The target is 50S ribosomal protein L13 from the DPANN group.

Target sequence: MIMVIAINGEGLVLGRLASFTAKKISQENVEIIIYNAKKIVVSGQKKDILRRYQQRRKKGDPIRGPFFPRTSVGIVRRAVRGMLGHTSPKGKARFKLLKVYEREDYGDAKDIIKVEVKTAKALEKSKYMTIGKLSQELGY

Starting antibody Fv, numbered sequentially along each chain: VH: QVQLVQSGAEVKKPGSSVKVSCKASGGIFRDLNIGWVRQAPGQGLEWMGVILPFIDSADYPQRFQGRVTITADESTATAYMELRSLRSDDTAVYYCARLNWFLGFDLYLDYWGQGTLVTVSS VL: DIQMTQSPSSLSASVGDRVTITCRASDMIEGYLNWYQHKPGEAPKLLIYSADILETGVPSRFSGSGSGTDFTLTINNLQPEDFATYYCQQQDGFVSSFGGGTKVEIK

The two are predicted to dock like this:
């Protein structure tokens, strides 16, 4: 049985979640499900995050890329992809082990192990923006 | 602004080990990915690996696997690179640098330590 | 692992010249190609990241271009402070590789 790990993204800082996920996949070759994607957060000032992302979207080559998604699922997937070395065949295979969903509850499915990444949680006093809000501001 | 300050120059004998420190300030240490790069005299830049303090996990290129250990101590905001079984061709300047990351892109080394000269001689 | 082949290994130029340095990847990369300037006795300095974006404070006479496997650094109107060694670098997740360097010398 292939091990499947599910992580609730709510309140988790994207960079921390992405590094944990990329390392877990690379070391253990496990399938990872990240759900509640809209409630994952990006640290920093909202205006700065938006400016930087929009700047990249405007400068990208429509044929060669890089491509910058507007959907919550796409943004989270892109973040993890950037840490997997996906340009290689090994990295591409590893990226296929990642599933990301907007679903707010994954339930208690048999053969899926839920893991809480407490150390990835944003501090209450930190400035951040949710992925859902970022996606909304990008027109999606 | 992130600042990285490295330990001082060292002279080592072949077969020994060296541990270079890299103290960070100006950011949240656990969120700073710290890469290590060296340059031997007359040579180019060489990647040695990275530490991700958040997950206390390091990654190394194949050529250094087994000889290098990169660690981090969050309580002192300091990363360490230890190179073992030193040889004369390990004589180099060793740099630490912050690996930037933004939403899975913009991956680069933007803040560099001042460098640490390690000389390996008999 | 991706290898970066940089050419030329050295070049001689005069102040005011336009110089072009190329970097070729052994396999396709998604524009995580960076350029650094390195002078003796100093730490390397980031010039350009993601193939074509200038780092803050870098003069506009520097530019980068390319995608896939072929990348170029261009210095227009070469200045005295630009005589240095230049390195391309690709970063793919936790894995990085540098080109061999291009030394730009005064003619």
């Amino acid at each position: 049985m292939i091990m499947v790990i599910a992580i609730n993204g709510e309140g988790l800082v994207l960079g921390r979640l992405a590094s944990f996920t990329a390392k877990k996949i690379s070391q253990e070759n496990v399938e990872i499900i990240i759900y509640n994607a809209k409630k994952i957060v990006v640290s920093g000032q909202k205006k700065d995050i938006l400016r930087r992302y929009q700047q990249r979207r405007k400068k990208g080559d429509p044929i060669r890329g890089p491509f910058f998604p507007r959907t919550s699922v796409g943004i989270v997937r892109r973040a993890v992809r950037g840490m997997l070395g996906h340009t290689s065949p090994k990295g591409k295979a590893r990226f296929k082990l990642l599933k990301v969903y907007e679903r707010e509850d994954y339930g208690d499915a048999k053969d899926i192990i839920k893991v809480e990444v407490k150390t990835a949680k944003a501090l209450e006093k930190s400035k951040y923006m949710t992925i859902g809000k970022l996606s909304q501001e990008l027109g999606y | 602004q992130v600042q990285l300050v490295q330990s001082g120059a060292e002279v080592k004998k072949p077969g020994s080990s060296v541990k270079v420190s890299c103290k960070a300030s100006g950011g949240i240490f656990r969120d700073l990915n710290i890469g290590w790069v060296r340059q031997a005299p007359g040579q180019g830049l060489e990647w040695m690996g990275v530490i991700l303090p958040f997950i206390d996990s390091a990654d190394y290129p194949q050529r250094f696997q087994g000889r290098v250990t990169i660690t981090a101590d969050e309580s002192t905001a300091t990363a360490y690179m230890e190179l073992r079984s030193l040889r004369s061709d390990d004589t180099a300047v060793y740099y630490c640098a912050r690996l930037n990351w933004f939403l899975g892109f913009d991956l680069y080394l933007d803040y560099w330590g001042q460098g640490t000269l390690v000389t390996v001689s008999s | 692992d991706i290898q970066m082949t940089q050419s030329p290994s050295s070049l001689s130029a005069s102040v005011g010249d336009r110089v072009t340095i190329t970097c070729r990847a052994s396999d396709m990369i998604e524009g995580y190609l960076n350029w650094y300037q390195h002078k003796p006795g100093e730490a390397p300095k980031l010039l350009i990241y993601s193939a074509d974006i200038l780092e803050t404070g870098v003069p506009s006479r520097f530019s980068g271009s390319g995608s896939g496997t072929d990348f170029t650094l261009t210095i227009n109107n070469l200045q005295p402070e630009d005589f240095a060694t230049y390195y391309c670098q690709q970063q793919d997740g936790f894995v990085s590789s540098f080109g061999g360097g291009t030394k730009v010398e005064i003619k």

All structures are predicted, and each effect comes from comparing modelled interfaces, not from measurement.

## Variant 1: CDR-L1 and CDR-L2

Light-chain G31D + D52S is expected to help, and this variant becomes the parent. Neither old residue holds a stable contact. D31 now brushes target R56 and P66, while S52 stays clear. Elsewhere, the salt bridge from light-chain E30 to target R81 is lost. An acid near an arginine may be favorable, but such faint contacts do not fully explain the gain.

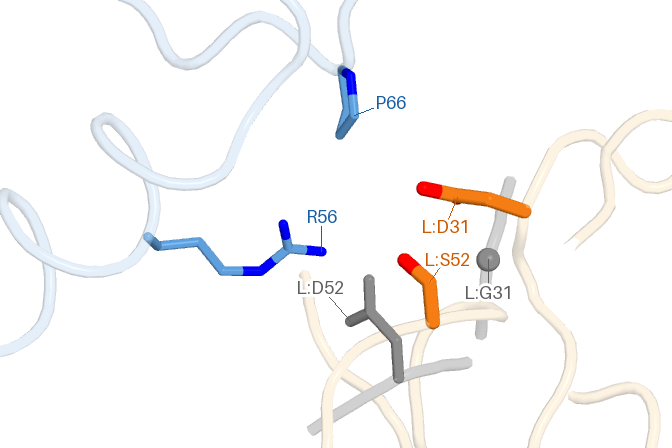
Light-chain G31D + D52S beside target R56 and P66, with old side chains gray, new ones orange and target residues blue. Dashes in these pictures mark polar contacts in a single prediction; some don't hold up in repeat predictions, and the text doesn't count them.

## Variant 2: CDR-H2 and CDR-H3

Heavy-chain I55L + F105M leaves the modelled interface about the same, so the parent stays. L55 keeps isoleucine's contacts with target S19 and K23 and adds F20, but loses a backbone hydrogen bond to K23. M105 lies against target Y53, R56 and F68 as phenylalanine did, trading contact with R78 for a backbone hydrogen bond to R56. Both sites appear to tolerate another hydrophobic shape.

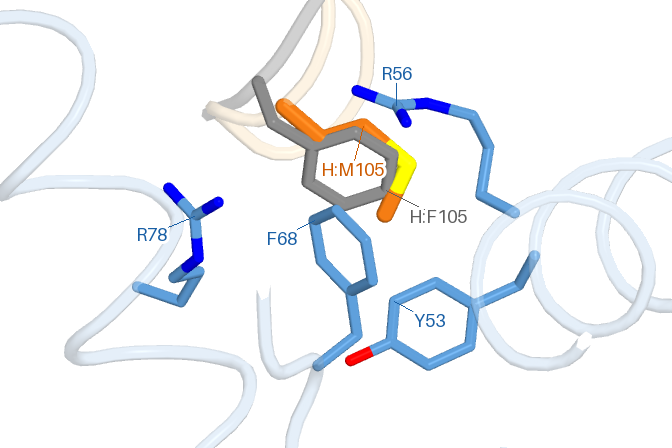
Heavy-chain F105M with target Y53, R56, F68 and R78.

## Variant 3: Neighbors in CDR-H3

Heavy-chain L103D + G104Y is less likely to bind, by the model. D103 forms a salt bridge with target R52 and still meets Y53, but loses leucine's nonpolar contact with V42. Y104 rests against target G15, without glycine's backbone hydrogen bond to R78. The new charge pair evidently does not compensate, perhaps because an acid is costly to bury and a ring crowds the loop.

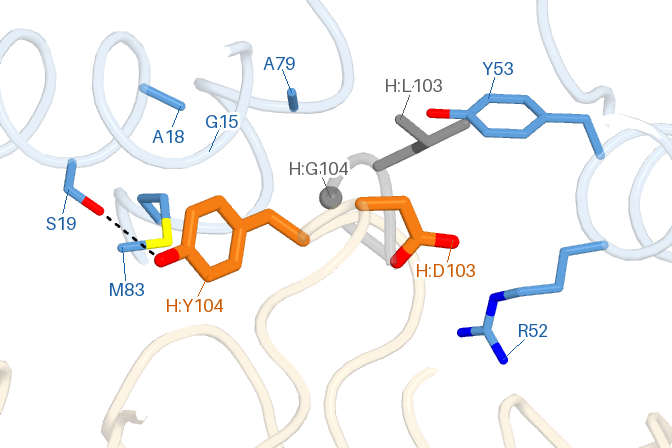
Heavy-chain L103D + G104Y with target G15, A18, S19, R52, Y53, A79 and M83.

## Variant 4: Aromatics in CDR-H3 and CDR-L1

With heavy-chain F102S + light-chain Y32A, the modelled interface deteriorates sharply. F102 lies against target R52 and Y53, whereas serine offers only a hydrogen bond to R52. Y32 hydrogen-bonds to target R81 and meets T87, and alanine reaches neither. Removing both rings probably sacrifices much buried surface, though their separate shares are unknown.

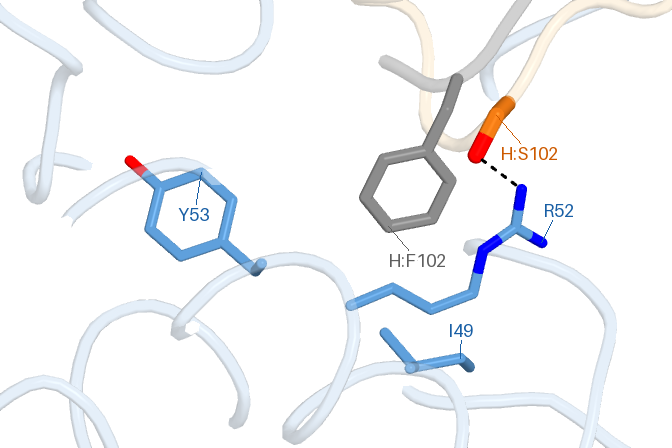
Heavy-chain F102S with target I49, R52 and Y53.

## Variant 5: CDR-H2 and CDR-L3

Heavy-chain L52I + light-chain G93F makes little predicted difference and is not kept. Leucine and isoleucine both just graze target S19. G93 skims target G82, M83 and G85, and phenylalanine settles against M83. This is a chemically reasonable pairing, but light-chain E30 loses contact with target T87, and the added ring brings no net benefit.

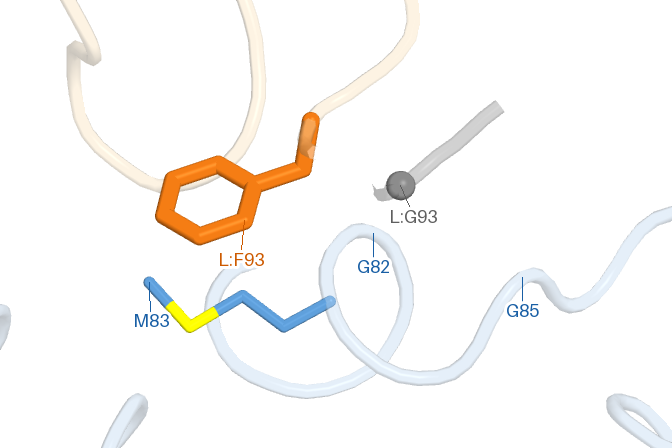
Light-chain G93F with target G82, M83 and G85.

## Variant 6: Side-chain size in CDR-H3

Heavy-chain F102W + G104N is expected to reduce affinity substantially. Tryptophan meets the same target R52 and Y53 as phenylalanine. N104 presses against target G15, A79 and M83 and loses the backbone hydrogen bond to R78, while heavy-chain W101 separates from target L14 and A18. Position 104 is the likelier cause, since a side chain there may displace the loop.

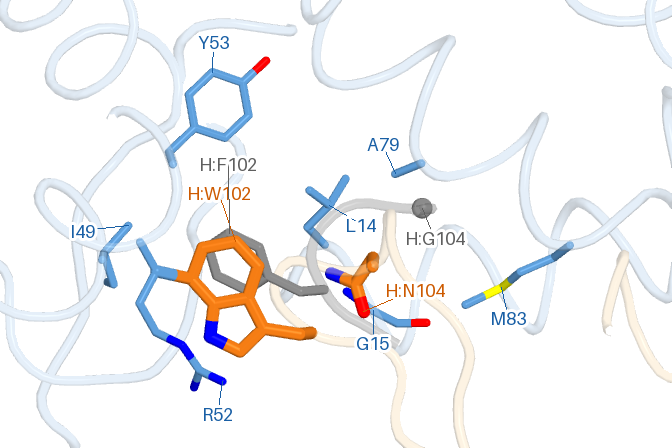
Heavy-chain F102W + G104N with target L14, G15, I49, R52, Y53, A79 and M83.

## Variant 7: CDR-H1 and CDR-H2

Heavy-chain N33D + I55L improves the modelled interface, and both substitutions enter the parent. N33 has no lasting contact, but D33 forms a salt bridge with target R16. Heavy-chain D31 switches from R16 to target K118, and heavy-chain R30 no longer sits close to the like-charged R16. L55 covers target F20 and K23, where isoleucine met S19 and K23. Since I55L was part of a neutral pair in variant 2, the better charge arrangement is the more plausible source of the gain.

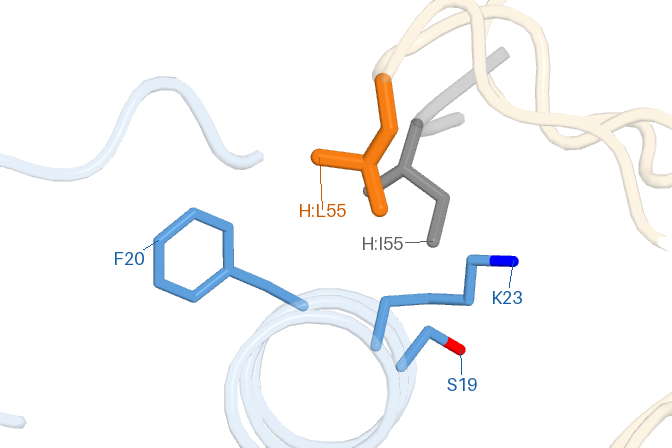
Heavy-chain I55L with target S19, F20 and K23.

## Variant 8: CDR-H2 and the light-chain framework

Heavy-chain D59N + light-chain Y49F is expected to hurt badly. In this parent D59 forms a salt bridge with target K23. Asparagine, similar in size but neutral, loses it, and heavy-chain S57 also loses its hydrogen bond to K23. Y49 only brushes target R52, and F49 drops even that. The broken polar network around the lysine probably matters most.

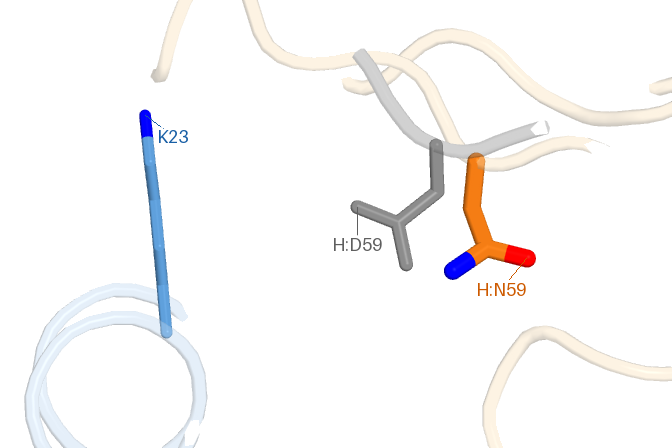
Heavy-chain D59N with target K23.

## Variant 9: Hydroxyls in CDR-L1 and CDR-L2

Light-chain Y32H + S50G makes binding less likely in the model. Y32 hydrogen-bonds to target R78 and S50 to target R56, and both interactions fade to glancing contact. Histidine is shorter than tyrosine and glycine has no side chain, so the likely cost is the removal of hydroxyls placed to meet arginines.

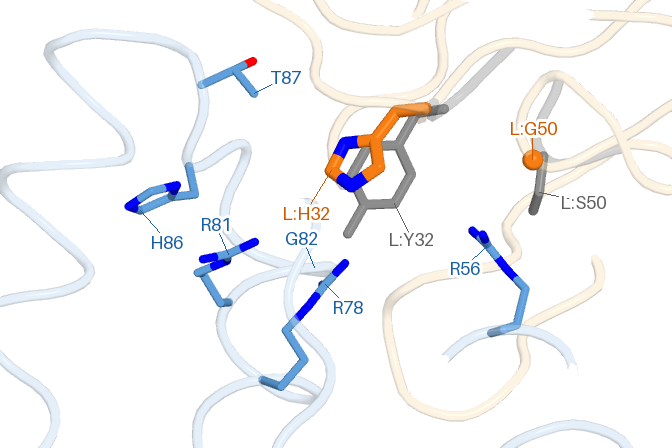
Light-chain Y32H + S50G with target R56, R78, R81, G82, H86 and T87.

## Variant 10: CDR-H2 and CDR-H3

The modelled interface deteriorates with heavy-chain L52I + W101D. I52 moves closer to target K23, and D101 keeps tryptophan's contact with target M83. The losses lie further along CDR-H3, where G104 gives up its backbone hydrogen bond to target R78 and F105 lets go of target R56. Because L52I was tolerated in variant 5, the short aspartate may be unsettling the loop.

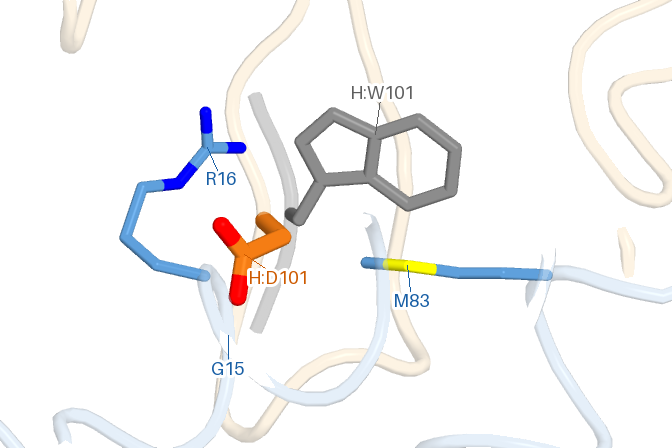
Heavy-chain W101D with target G15, R16 and M83.

## Variant 11: Two sites in CDR-L1

Light-chain M28L + E30T is expected to reduce affinity. M28 makes a backbone hydrogen bond to target T87, which L28 merely grazes. E30 forms a salt bridge with target R81, while the shorter, neutral threonine finds no partner. Either loss could contribute, although variant 1 came out ahead despite losing that same bridge.

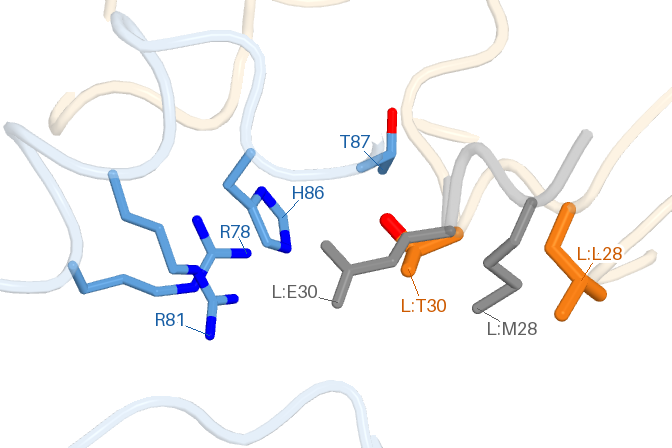
Light-chain M28L + E30T with target R78, R81, H86 and T87.

## Variant 12: Two sites in CDR-H3

Heavy-chain W101E + F105M is expected to enhance affinity, and the pair is carried forward. E101 meets target M83 as tryptophan did. M105 preserves the contacts with target Y53, R56 and F68, including the backbone hydrogen bond to R56, and light-chain I53 gains contact with target K59. These nearly unchanged contacts do not explain the improvement. Glutamate may suit the basic surface while being long enough to avoid the disturbance seen with aspartate, but it forms no salt bridge.

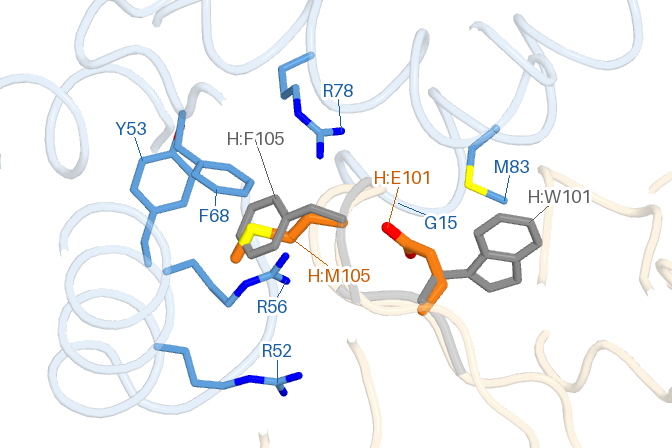
Heavy-chain W101E + F105M with target G15, R52, Y53, R56, F68, R78 and M83.

## Variant 13: CDR-H3 and CDR-L2

Heavy-chain G104Q + light-chain I53L is far less likely to bind, by the model. Q104 hydrogen-bonds to the backbone of target G15 and contacts A18, A79 and M83. However, the backbone bond to target R78 disappears, as does the salt bridge from heavy-chain D106 to target R52. L53 only skims target Q55, where isoleucine lay against R56 and K59. New contacts seem a poor exchange for those that seat the loops.

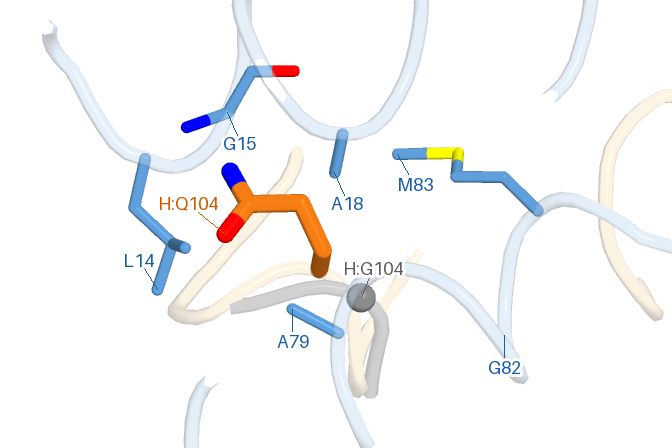
Heavy-chain G104Q with target L14, G15, A18, A79, G82 and M83.

## Variant 14: CDR-H1 and CDR-L3

Heavy-chain R30K + light-chain D92T has essentially no predicted effect, and the parent is retained. R30 has only a faint contact with target E116, which lysine lacks. D92 rests against target G85, and threonine touches it more lightly. Neither old residue forms a salt bridge in this parent, which may explain the tolerance.

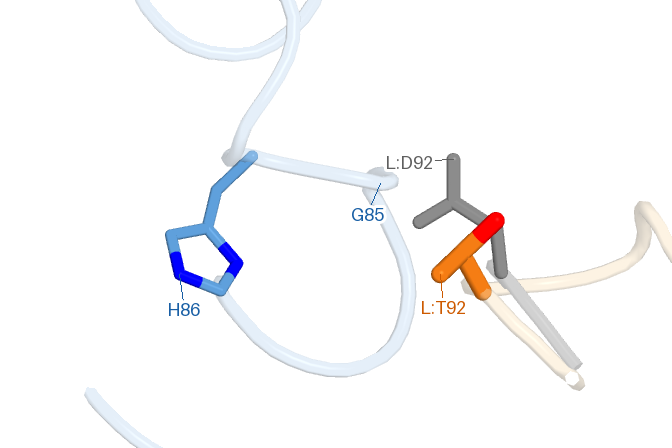
Light-chain D92T with target G85 and H86.

## Variant 15: CDR-H3 and CDR-L1

Heavy-chain G104D + light-chain Y32H causes a large deterioration in the modelled interface. D104 puts a charge against the nonpolar target L14 and A79. H32 loses tyrosine's hydrogen bond and keeps only slight contact with target H86. Target R78 is thus deprived of its bonds to both G104 and Y32. Every replacement of G104 has lost that backbone bond, suggesting a need for glycine's small size or flexibility, although none was tested alone.

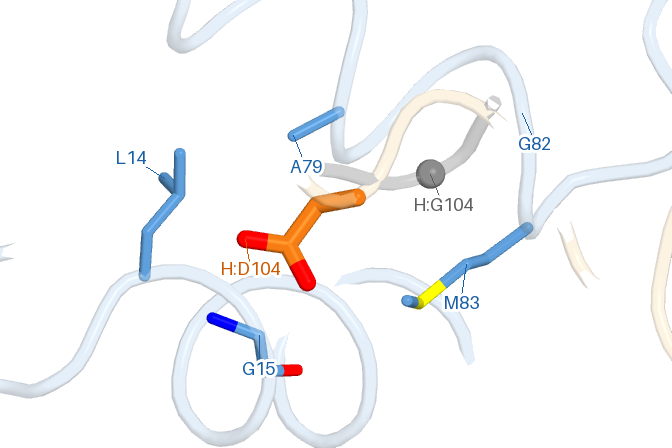
Heavy-chain G104D with target L14, G15, A79, G82 and M83.

## Variant 16: CDR-H2 and CDR-L3

Heavy-chain A58W + light-chain F94T is expected to hurt severely. F94 spans target S19, K23 and M83, and threonine reaches none of them. A58 grazes target K23, while the much larger tryptophan makes no stable contact. Its heavy-chain neighbors suffer too: S57 loses its hydrogen bond to target Q27, and D59 its salt bridge to K23. Lost hydrophobic cover and a disturbed CDR-H2 could both contribute.

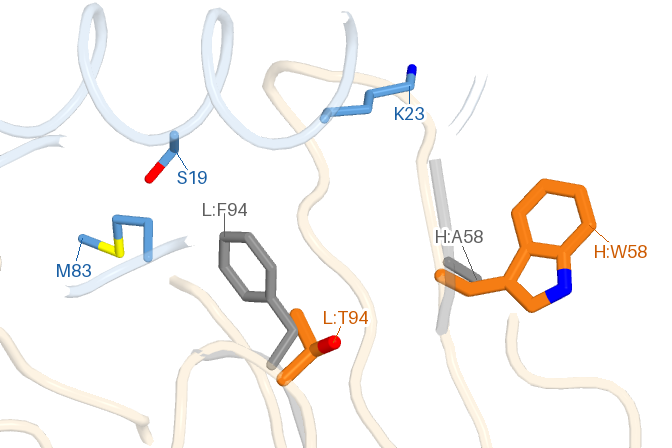
Heavy-chain A58W + light-chain F94T with target S19, K23 and M83.

## Variant 17: CDR-H1 and CDR-L1

Heavy-chain D33N + light-chain D31G, which restores two starting residues, is expected to reduce affinity. The aspartates form salt bridges with target R16 and R56 respectively, and neither replacement holds a contact. Heavy-chain D31 takes up R16, but heavy-chain M105 loses target R56 and D106 loses its bridge to target R52. This supports the value of the two acids together, without separating them.

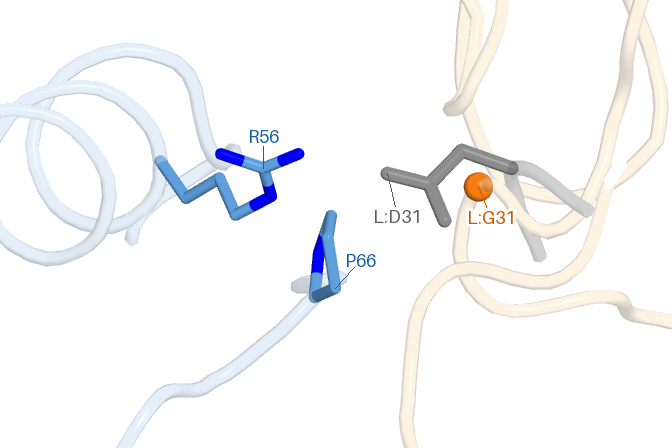
Light-chain D31G with target R56 and P66.

## The resulting design

The best design overall is variant 12, which the model rates as far more likely to bind than the starting antibody. It carries heavy-chain N33D + I55L + W101E + F105M and light-chain G31D + D52S.

Final sequence: VH: QVQLVQSGAEVKKPGSSVKVSCKASGGIFRDLDIGWVRQAPGQGLEWMGVILPFLDSADYPQRFQGRVTITADESTATAYMELRSLRSDDTAVYYCARLNEFLGMDLYLDYWGQGTLVTVSS VL: DIQMTQSPSSLSASVGDRVTITCRASDMIEDYLNWYQHKPGEAPKLLIYSASILETGVPSRFSGSGSGTDFTLTINNLQPEDFATYYCQQQDGFVSSFGGGTKVEIK

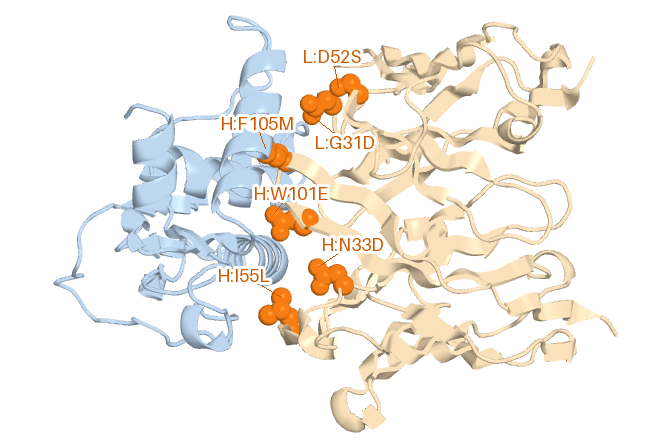
The whole final complex, with the target pale blue, the binder pale orange and side chains that differ from the start as orange spheres.

## What the target wants

The predictions favor acids placed against the target's arginines and lysines. Heavy-chain D31 pairs with target K118, D33 with R16, D59 with K23, and D106 with R52 and R56. Light-chain E30 and D31 pair with target R81 and R56. Glutamate also fares well at heavy-chain 101, where aspartate does not, though each came with another substitution.

They also favor a hydrophobic center. Heavy-chain F102 meets target I49 and R52, L103 meets L14, V42 and Y53, and M105 meets Y53, R56 and F68, where phenylalanine also serves. Heavy-chain F54 and L55 cover the patch around target F20, and light-chain F94 spans target S19, K23 and M83. Target R78 appears best served by glycine at heavy-chain 104 and tyrosine at light-chain 32, both hydrogen-bonding to it.

The model argues against any of the tested side chains at heavy-chain 104, acids at the nonpolar site of heavy-chain 103, and neutralizing the salt-bridging aspartates. It also disfavors shrinking the rings at heavy-chain 102 or light-chain 32 and 94. Since all substitutions came in pairs, these preferences are inferences, best supported where several variants agree.